Q: The target is a bacterial bleomycin resistance protein, with this sequence: MGPCRRRPAASEDGPDHRGRDEGLRTNALVPELAVSDWRTSRAFYCDLVGFDVAYERPDEGFSFLTLGAAQLMIDQIGIGRTFEVKDVPLERPFGRGVNLQILVPQVAPILARLESAGVPLYLPLEEKWYRRDDHEVGNRQFVVADPDGYLLRLFEDLGERPVARP

The starting minibinder is: DDDDDDDFEQLEPRLQELIANISESDEDLLIAARILLGFLEVLAAFENRPPEQRAKDLAQMRRNFRAIVAEYERRRRAAQ

Here is the predicted structure of the unmutated complex.
Amino acid sequence: MGPCRRRPAASEDGPDHRGRDEGLRTNALVPELAVSDWRTSRAFYCDLVGFDVAYERPDEGFSFLTLGAAQLMIDQIGIGRTFEVKDVPLERPFGRGVNLQILVPQVAPILARLESAGVPLYLPLEEKWYRRDDHEVGNRQFVVADPDGYLLRLFEDLGERPVARP
Amino acid sequence: DDDDDDDFEQLEPRLQELIANISESDEDLLIAARILLGFLEVLAAFENRPPEQRAKDLAQMRRNFRAIVAEYERRRRAAQ
């Protein structure tokens, strides 16, 4: 399992809370996942799934991760700010009722890394086509839980095809 | 069915003990062990899966545990 790669040294391209267009632009929605162990989660997302570290604060157990246009944050419980429900401690699986649908270039390399690491899938690889107007859009997708139980639905876009005429 | 509990209960405390003994300088091994521990706990919570799939997943996790233990012991012997 290799180390998590950071983006090339482009410090002036770092995140900017003031909405500058000189670097990383924060998406309108960025999930922040409370995690049990920051290094373990960082390794899962970067080494197995393929995220890059856009920036991080190791002393706070925090990383901002990107994969293509997808963005998410991981933040270790107990080091910094806690977003827990009063009197209901976090226990695995975290994120109950949520799954994150993430577009990836190809699912096959991710599946190979997950299999090599012995990571079980929540839902096996499937191909789904669904109607959109006069054509169908295809996804090749699977669901994996991260080490705390957050469900990731990773998919690659198969493009469009005509609806059958008969 | 109520006595079909798996190696999960036995494997989890063994893995926790292993993690406690792995040197912090063996970060890659520690991360692998912590990933495995997380999935042992998560897999138990998702017990709505077919029993045969659950058995396959647990067998794979047991193999992963054995591989981690073997590498841990190899590194300990090399350090002595």

Where does it sit on the target?

A: Its second and third helices and the loop between them cover a largely nonpolar patch around target Phe44, Val119, Pro120 and Pro147, with salt bridges to target Asp37, Arg39 and Arg92. Every structure and binding change here is a computed prediction, unconfirmed by measurement.

Q: Call the best design so far the template, and compare each mutant with it. Does I31T make the binder less sticky?

A: Yes, it is predicted to be less sticky. Binder Ile31, in the second helix, rests against target Ala43, which the shorter threonine hardly reaches. The lost packing probably explains the decline.

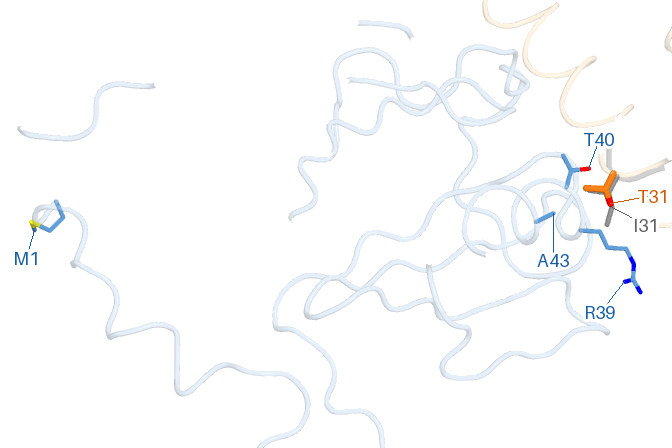
I31T near target Arg39, Thr40 and Ala43, with the old side chain gray, the new one orange and target residues blue. Each close-up shows one of several predicted models, with close polar atoms joined by dashes; the description keeps to bonds found in a majority of the models.

Q: Is the mutant with R34I, M61L and N64A a gain or a loss for binding?

A: A large predicted loss. In the template, Arg34 forms a salt bridge with target Asp37, while in the third helix Met61 meets target Pro120 and Asn64 hydrogen-bonds to the backbone of target Ala117 and Gly118. Isoleucine and alanine cannot make those polar links, but the mutant has no reliable placement, and no single substitution can be blamed.

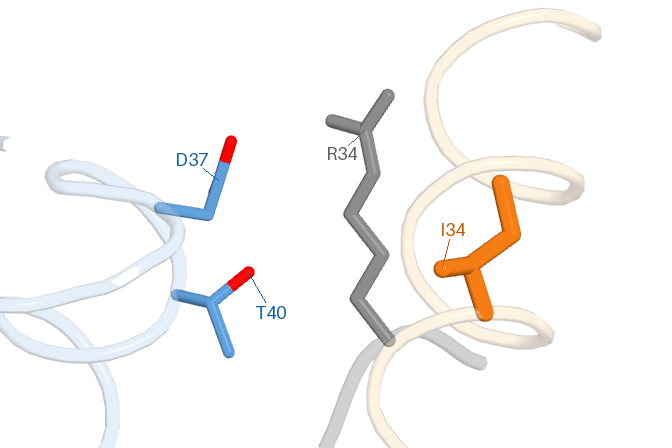
R34I, laid onto the template's pose, beside target Asp37 and Thr40.

Q: Would you expect F39K with E41A to destabilise the complex?

A: Yes, it is predicted to be greatly destabilised. Binder Phe39 lies among target Phe44, Val119, Pro120 and Pro147. Lysine keeps Pro120 and bonds to the backbone of target Leu121, but brings a charge into nonpolar surroundings. Binder Ala41 still touches target Arg92, without glutamate's salt bridge. Either change could be costly.

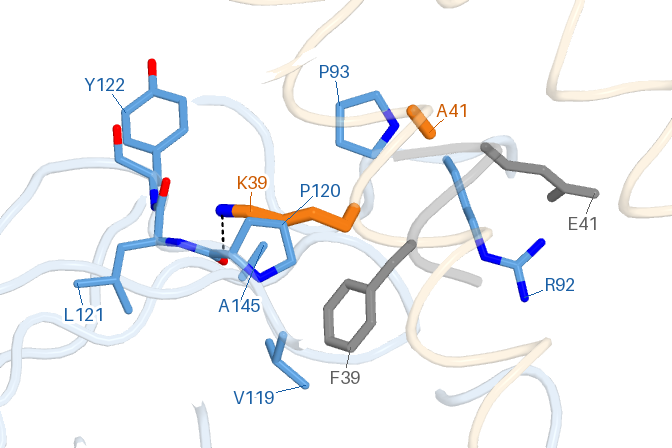
F39K and E41A with target Arg92, Val119, Pro120 and Leu121.

Q: Judge R34A, L37M and F39I together: does binding drop?

A: Yes, predicted binding drops steeply. Alanine cannot pair with target Asp37, and isoleucine may fit Phe39's site awkwardly because it branches near the backbone. Binder Leu37 only grazes target Arg92 to begin with. The mutant's position is too uncertain to separate these effects.

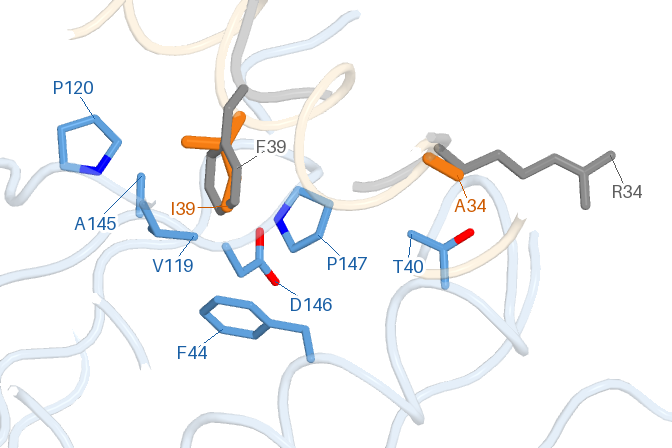
F39I and R34A with target Thr40, Phe44, Val119 and Pro147.

Q: With I31K, does the binder become less sticky?

A: Yes, far less sticky in the prediction, and no dependable bound arrangement emerges. Lysine replaces the nonpolar contact with target Ala43 by a positive charge near target Arg39, so repulsion is a plausible cause.

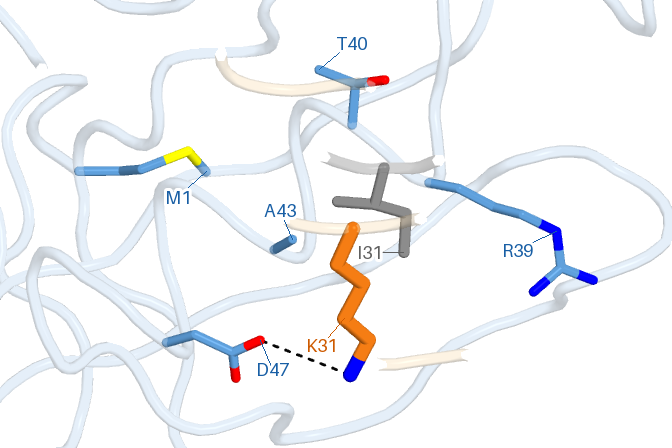
I31K with target Arg39, Thr40, Ala43 and Asp47.

Q: Is F39L a gain or a loss?

A: A predicted gain, and it becomes the template. Of the ring's broad contacts, leucine keeps only target Val119, while binder Ile35 now reaches target Pro147. The contacts alone do not explain the gain; perhaps a smaller nonpolar side chain lets the helix settle more comfortably.

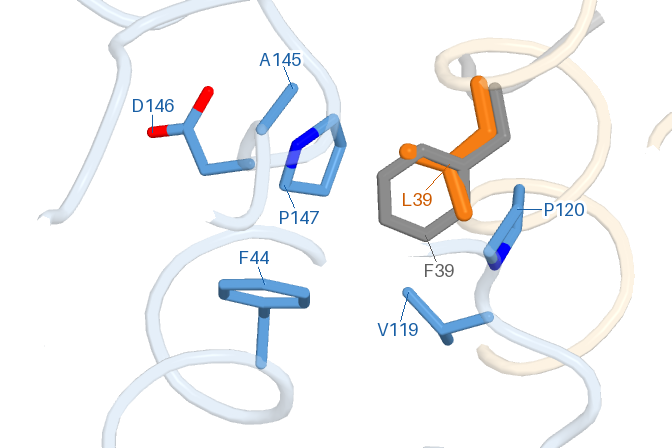
F39L among target Phe44, Val119, Pro120 and Pro147.

Q: Would L39F with E41D destabilise the complex?

A: Yes, severe destabilisation is expected. Phenylalanine regains target Phe44 and Pro120 but undoes the previous improvement, and binder Ile35 loses target Pro147. Binder Asp41 keeps the salt bridge to target Arg92, although binder Val42 no longer touches that arginine. Aspartate's shorter reach may add to the cost.

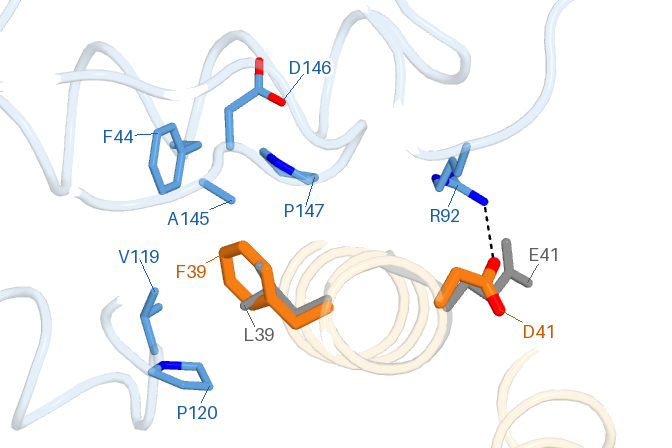
L39F and E41D with target Phe44, Arg92, Val119 and Pro120.

Q: Judge D28E, L37I and G38S: does binding drop?

A: Yes, modelled binding drops. Binder positions 28 and 37 make no lasting contact before or after. Where Gly38 just skims the surface, serine hydrogen-bonds to target Arg92 and presses on target Pro147. However, binder Arg34 and Ile35 lose target Thr40, and Ile35 also loses Pro147, so the added bulk may prop the helix away.

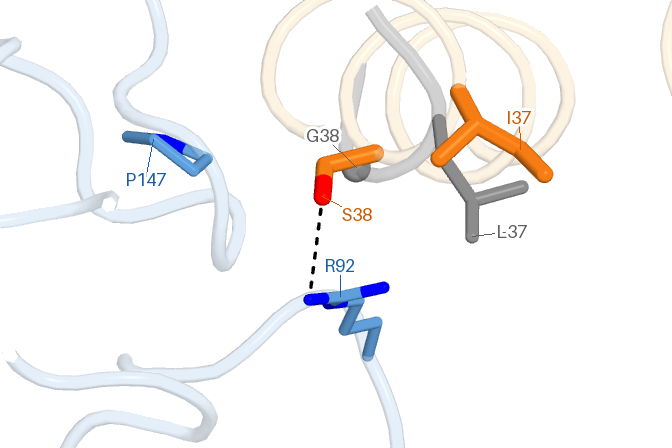
G38S and L37I beside target Arg92 and Pro147.

Q: Do I31P, R49F and Q60E make the binder less sticky?

A: Yes, it is computed to be much less sticky. Pro31 touches the target only lightly, as Ile31 does here, but proline tends to distort helices, and nearby binder Glu27 loses its salt bridge to target Arg39. In the binder's loop, Phe49 trades arginine's bond to the target Leu121 backbone for contact with target Tyr122. Binder Glu60 stays against target Gly118. Proline is a reasonable suspect, though it is not tested alone.

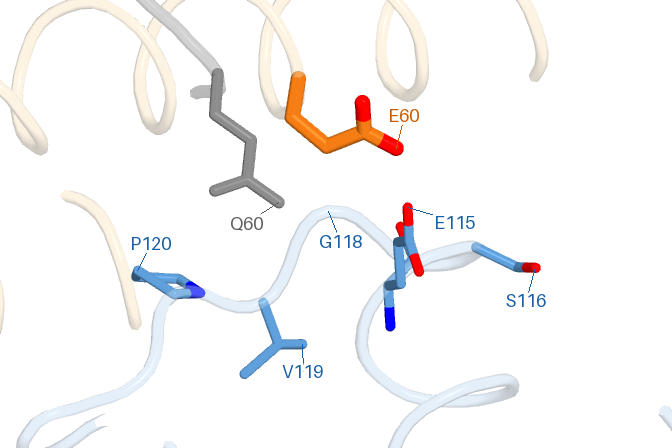
Q60E near target Glu115, Gly118 and Pro120.

Q: Is R34K with L39K a gain or a loss?

A: A heavy loss, by the prediction. Binder Lys34 preserves arginine's contacts with target Asp37 and Thr40. Binder Lys39 keeps target Val119, adds Pro120 and bonds to the Ala145 backbone, while binder Ile35 loses target Pro147. That hydrogen bond probably cannot repay the cost of taking a charge out of water.

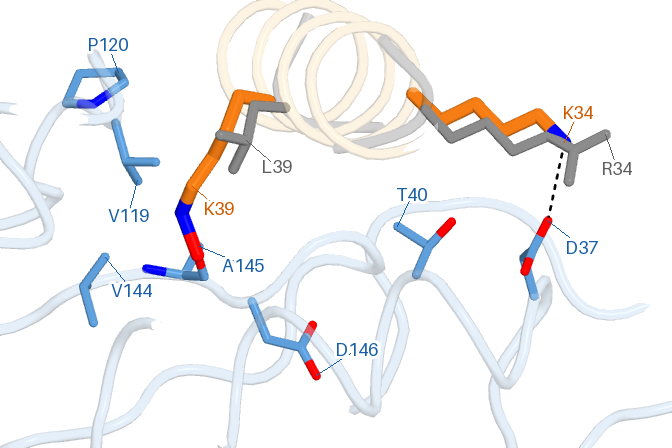
L39K and R34K with target Asp37, Thr40, Val119 and Ala145.

Q: Would you expect R49I, D57N and Q60I to destabilise the complex?

A: No, it is predicted to be stabilised, and all three substitutions enter the template. Binder Ile49 gives up the backbone bond to target Leu121 and leans on target Tyr122. Binder Asn57, still against target Pro120, now bonds to the Leu121 backbone; its amide can donate a hydrogen bond, which aspartate normally cannot. Binder Ile60 retains target Gly118, and binder Gln53 gains target Pro124. The credit belongs to the set.

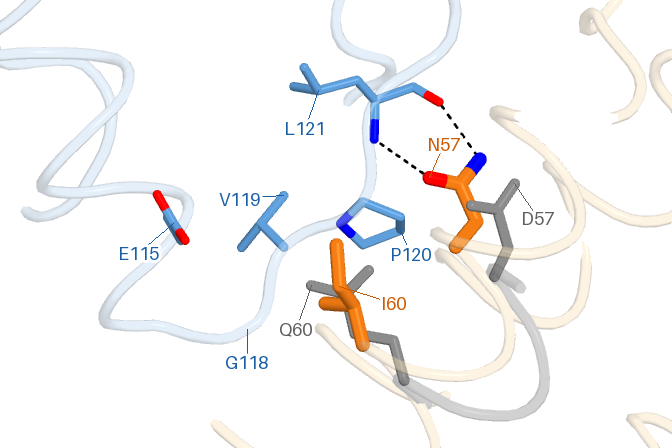
Q60I and D57N with target Gly118, Pro120 and Leu121.

Q: Judge I35M with L39F: does binding drop?

A: No, predicted binding holds about steady, so the template stays. Binder Met35 adds target Ala43 and Leu48 to isoleucine's contacts, and Phe39 again spreads beyond target Val119. Since leucine outperforms phenylalanine as a lone substitution, a benefit from methionine may be offsetting a cost from the ring.

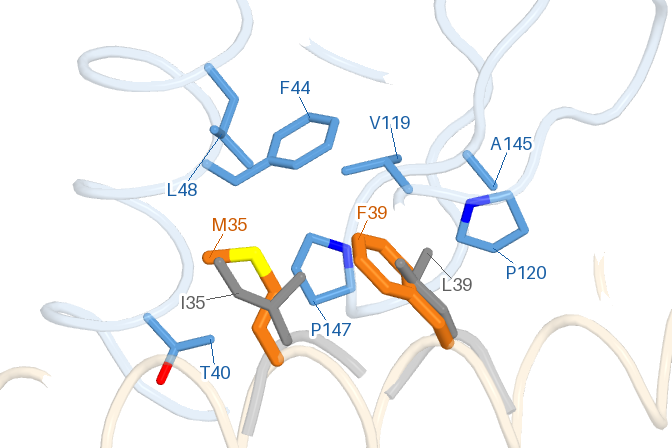
I35M and L39F with target Phe44, Leu48, Val119 and Pro147.

Q: With V42N, I49L and N64S, is the binder less sticky?

A: Yes, it is expected to be far less sticky. Binder Asn42 bonds to the backbone of target Pro147 but loses valine's packing against target Asp148 and Gly149. Binder Ser64 still touches target Gly118 but lacks asparagine's backbone bonds, while Leu49 keeps target Tyr122. Positions 42 and 64 therefore seem the likelier causes.

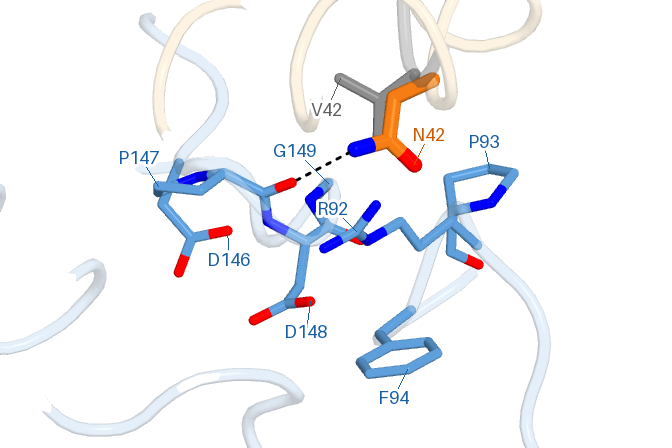
V42N among target Arg92, Pro93, Pro147, Asp148 and Gly149.

Q: Is I31Q with P50V a gain or a loss?

A: Seemingly neither; the prediction is a wash, and neither substitution is kept. Binder Gln31 retains target Arg39 and Ala43 and adds hydrogen bonds to target Thr40. Binder Arg34 gains a salt bridge as Glu27 loses one, so the changes may cancel. Binder position 50 makes no stable contact either way.

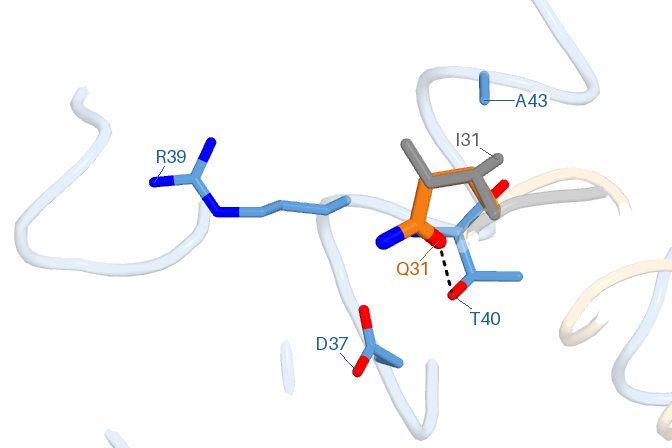
I31Q with target Asp37, Arg39, Thr40 and Ala43.

Q: Would I35M with L43M destabilise the complex?

A: No, the modelled complex is stabilised, and this mutant becomes the template. Binder Met35 keeps target Thr40, Phe44 and Pro147 and extends to Ala43 and Leu48, a nonpolar surface that should suit its long, flexible chain. Binder Met43 meets target Pro120 as leucine does, and binder Leu39 gains target Pro147. The contacts point toward Met35, but neither substitution is isolated.

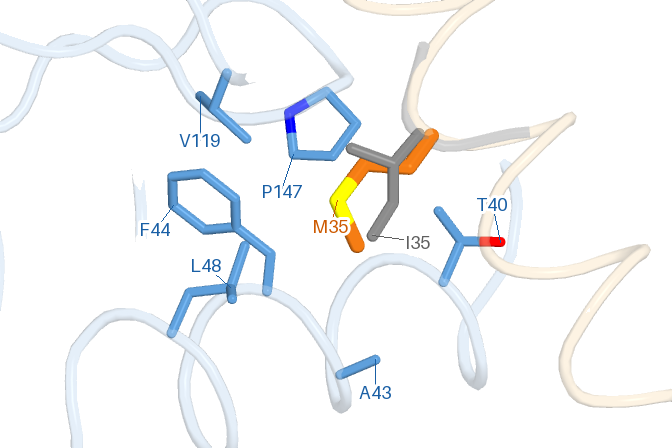
I35M with target Thr40, Ala43, Phe44, Leu48 and Pro147.

Q: Which design is best overall?

A: The one carrying I35M, F39L, L43M, R49I, D57N and Q60I, which is predicted to bind far better than the start. Its sequence is: DDDDDDDFEQLEPRLQELIANISESDEDLLIAARMLLGLLEVMAAFENIPPEQRAKNLAIMRRNFRAIVAEYERRRRAAQ

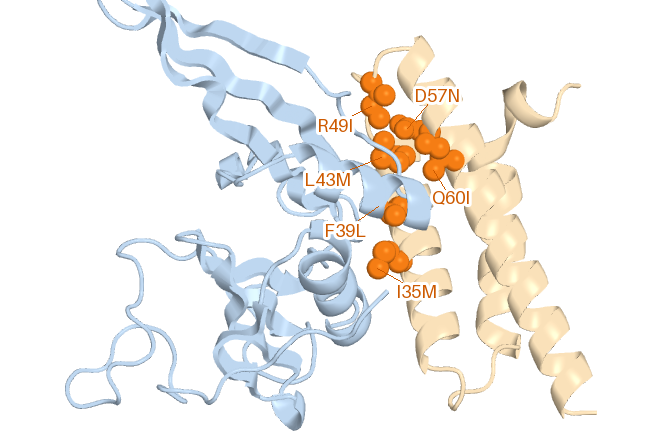
The final complex, with the target pale blue, the binder pale orange and side chains that differ from the start as orange spheres.

Q: What does this target want from a binder?

A: The predictions favor a nonpolar face on the second helix: long Met35 against target Phe44 and Leu48, leucine over phenylalanine at 39 beside target Val119, compact Val42 by target Gly149, and Met43 on target Pro120. Further along, they favor binder Ile49 on target Tyr122 and Ile60 on target Gly118, with the amides of Asn57 and Asn64 bonding to the target's backbone. Binder Glu27, Arg34 and Glu41 supply opposite charges for target Arg39, Asp37 and Arg92.

They disfavor threonine or lysine at binder position 31, although glutamine seems tolerated. On the weaker evidence of combined substitutions, they also argue against proline at 31, serine at 38, lysine at 39, asparagine at 42, and shorter side chains at 41 or 64. Extra contacts alone do not ensure better predicted binding, especially when neighbouring residues lose their packing.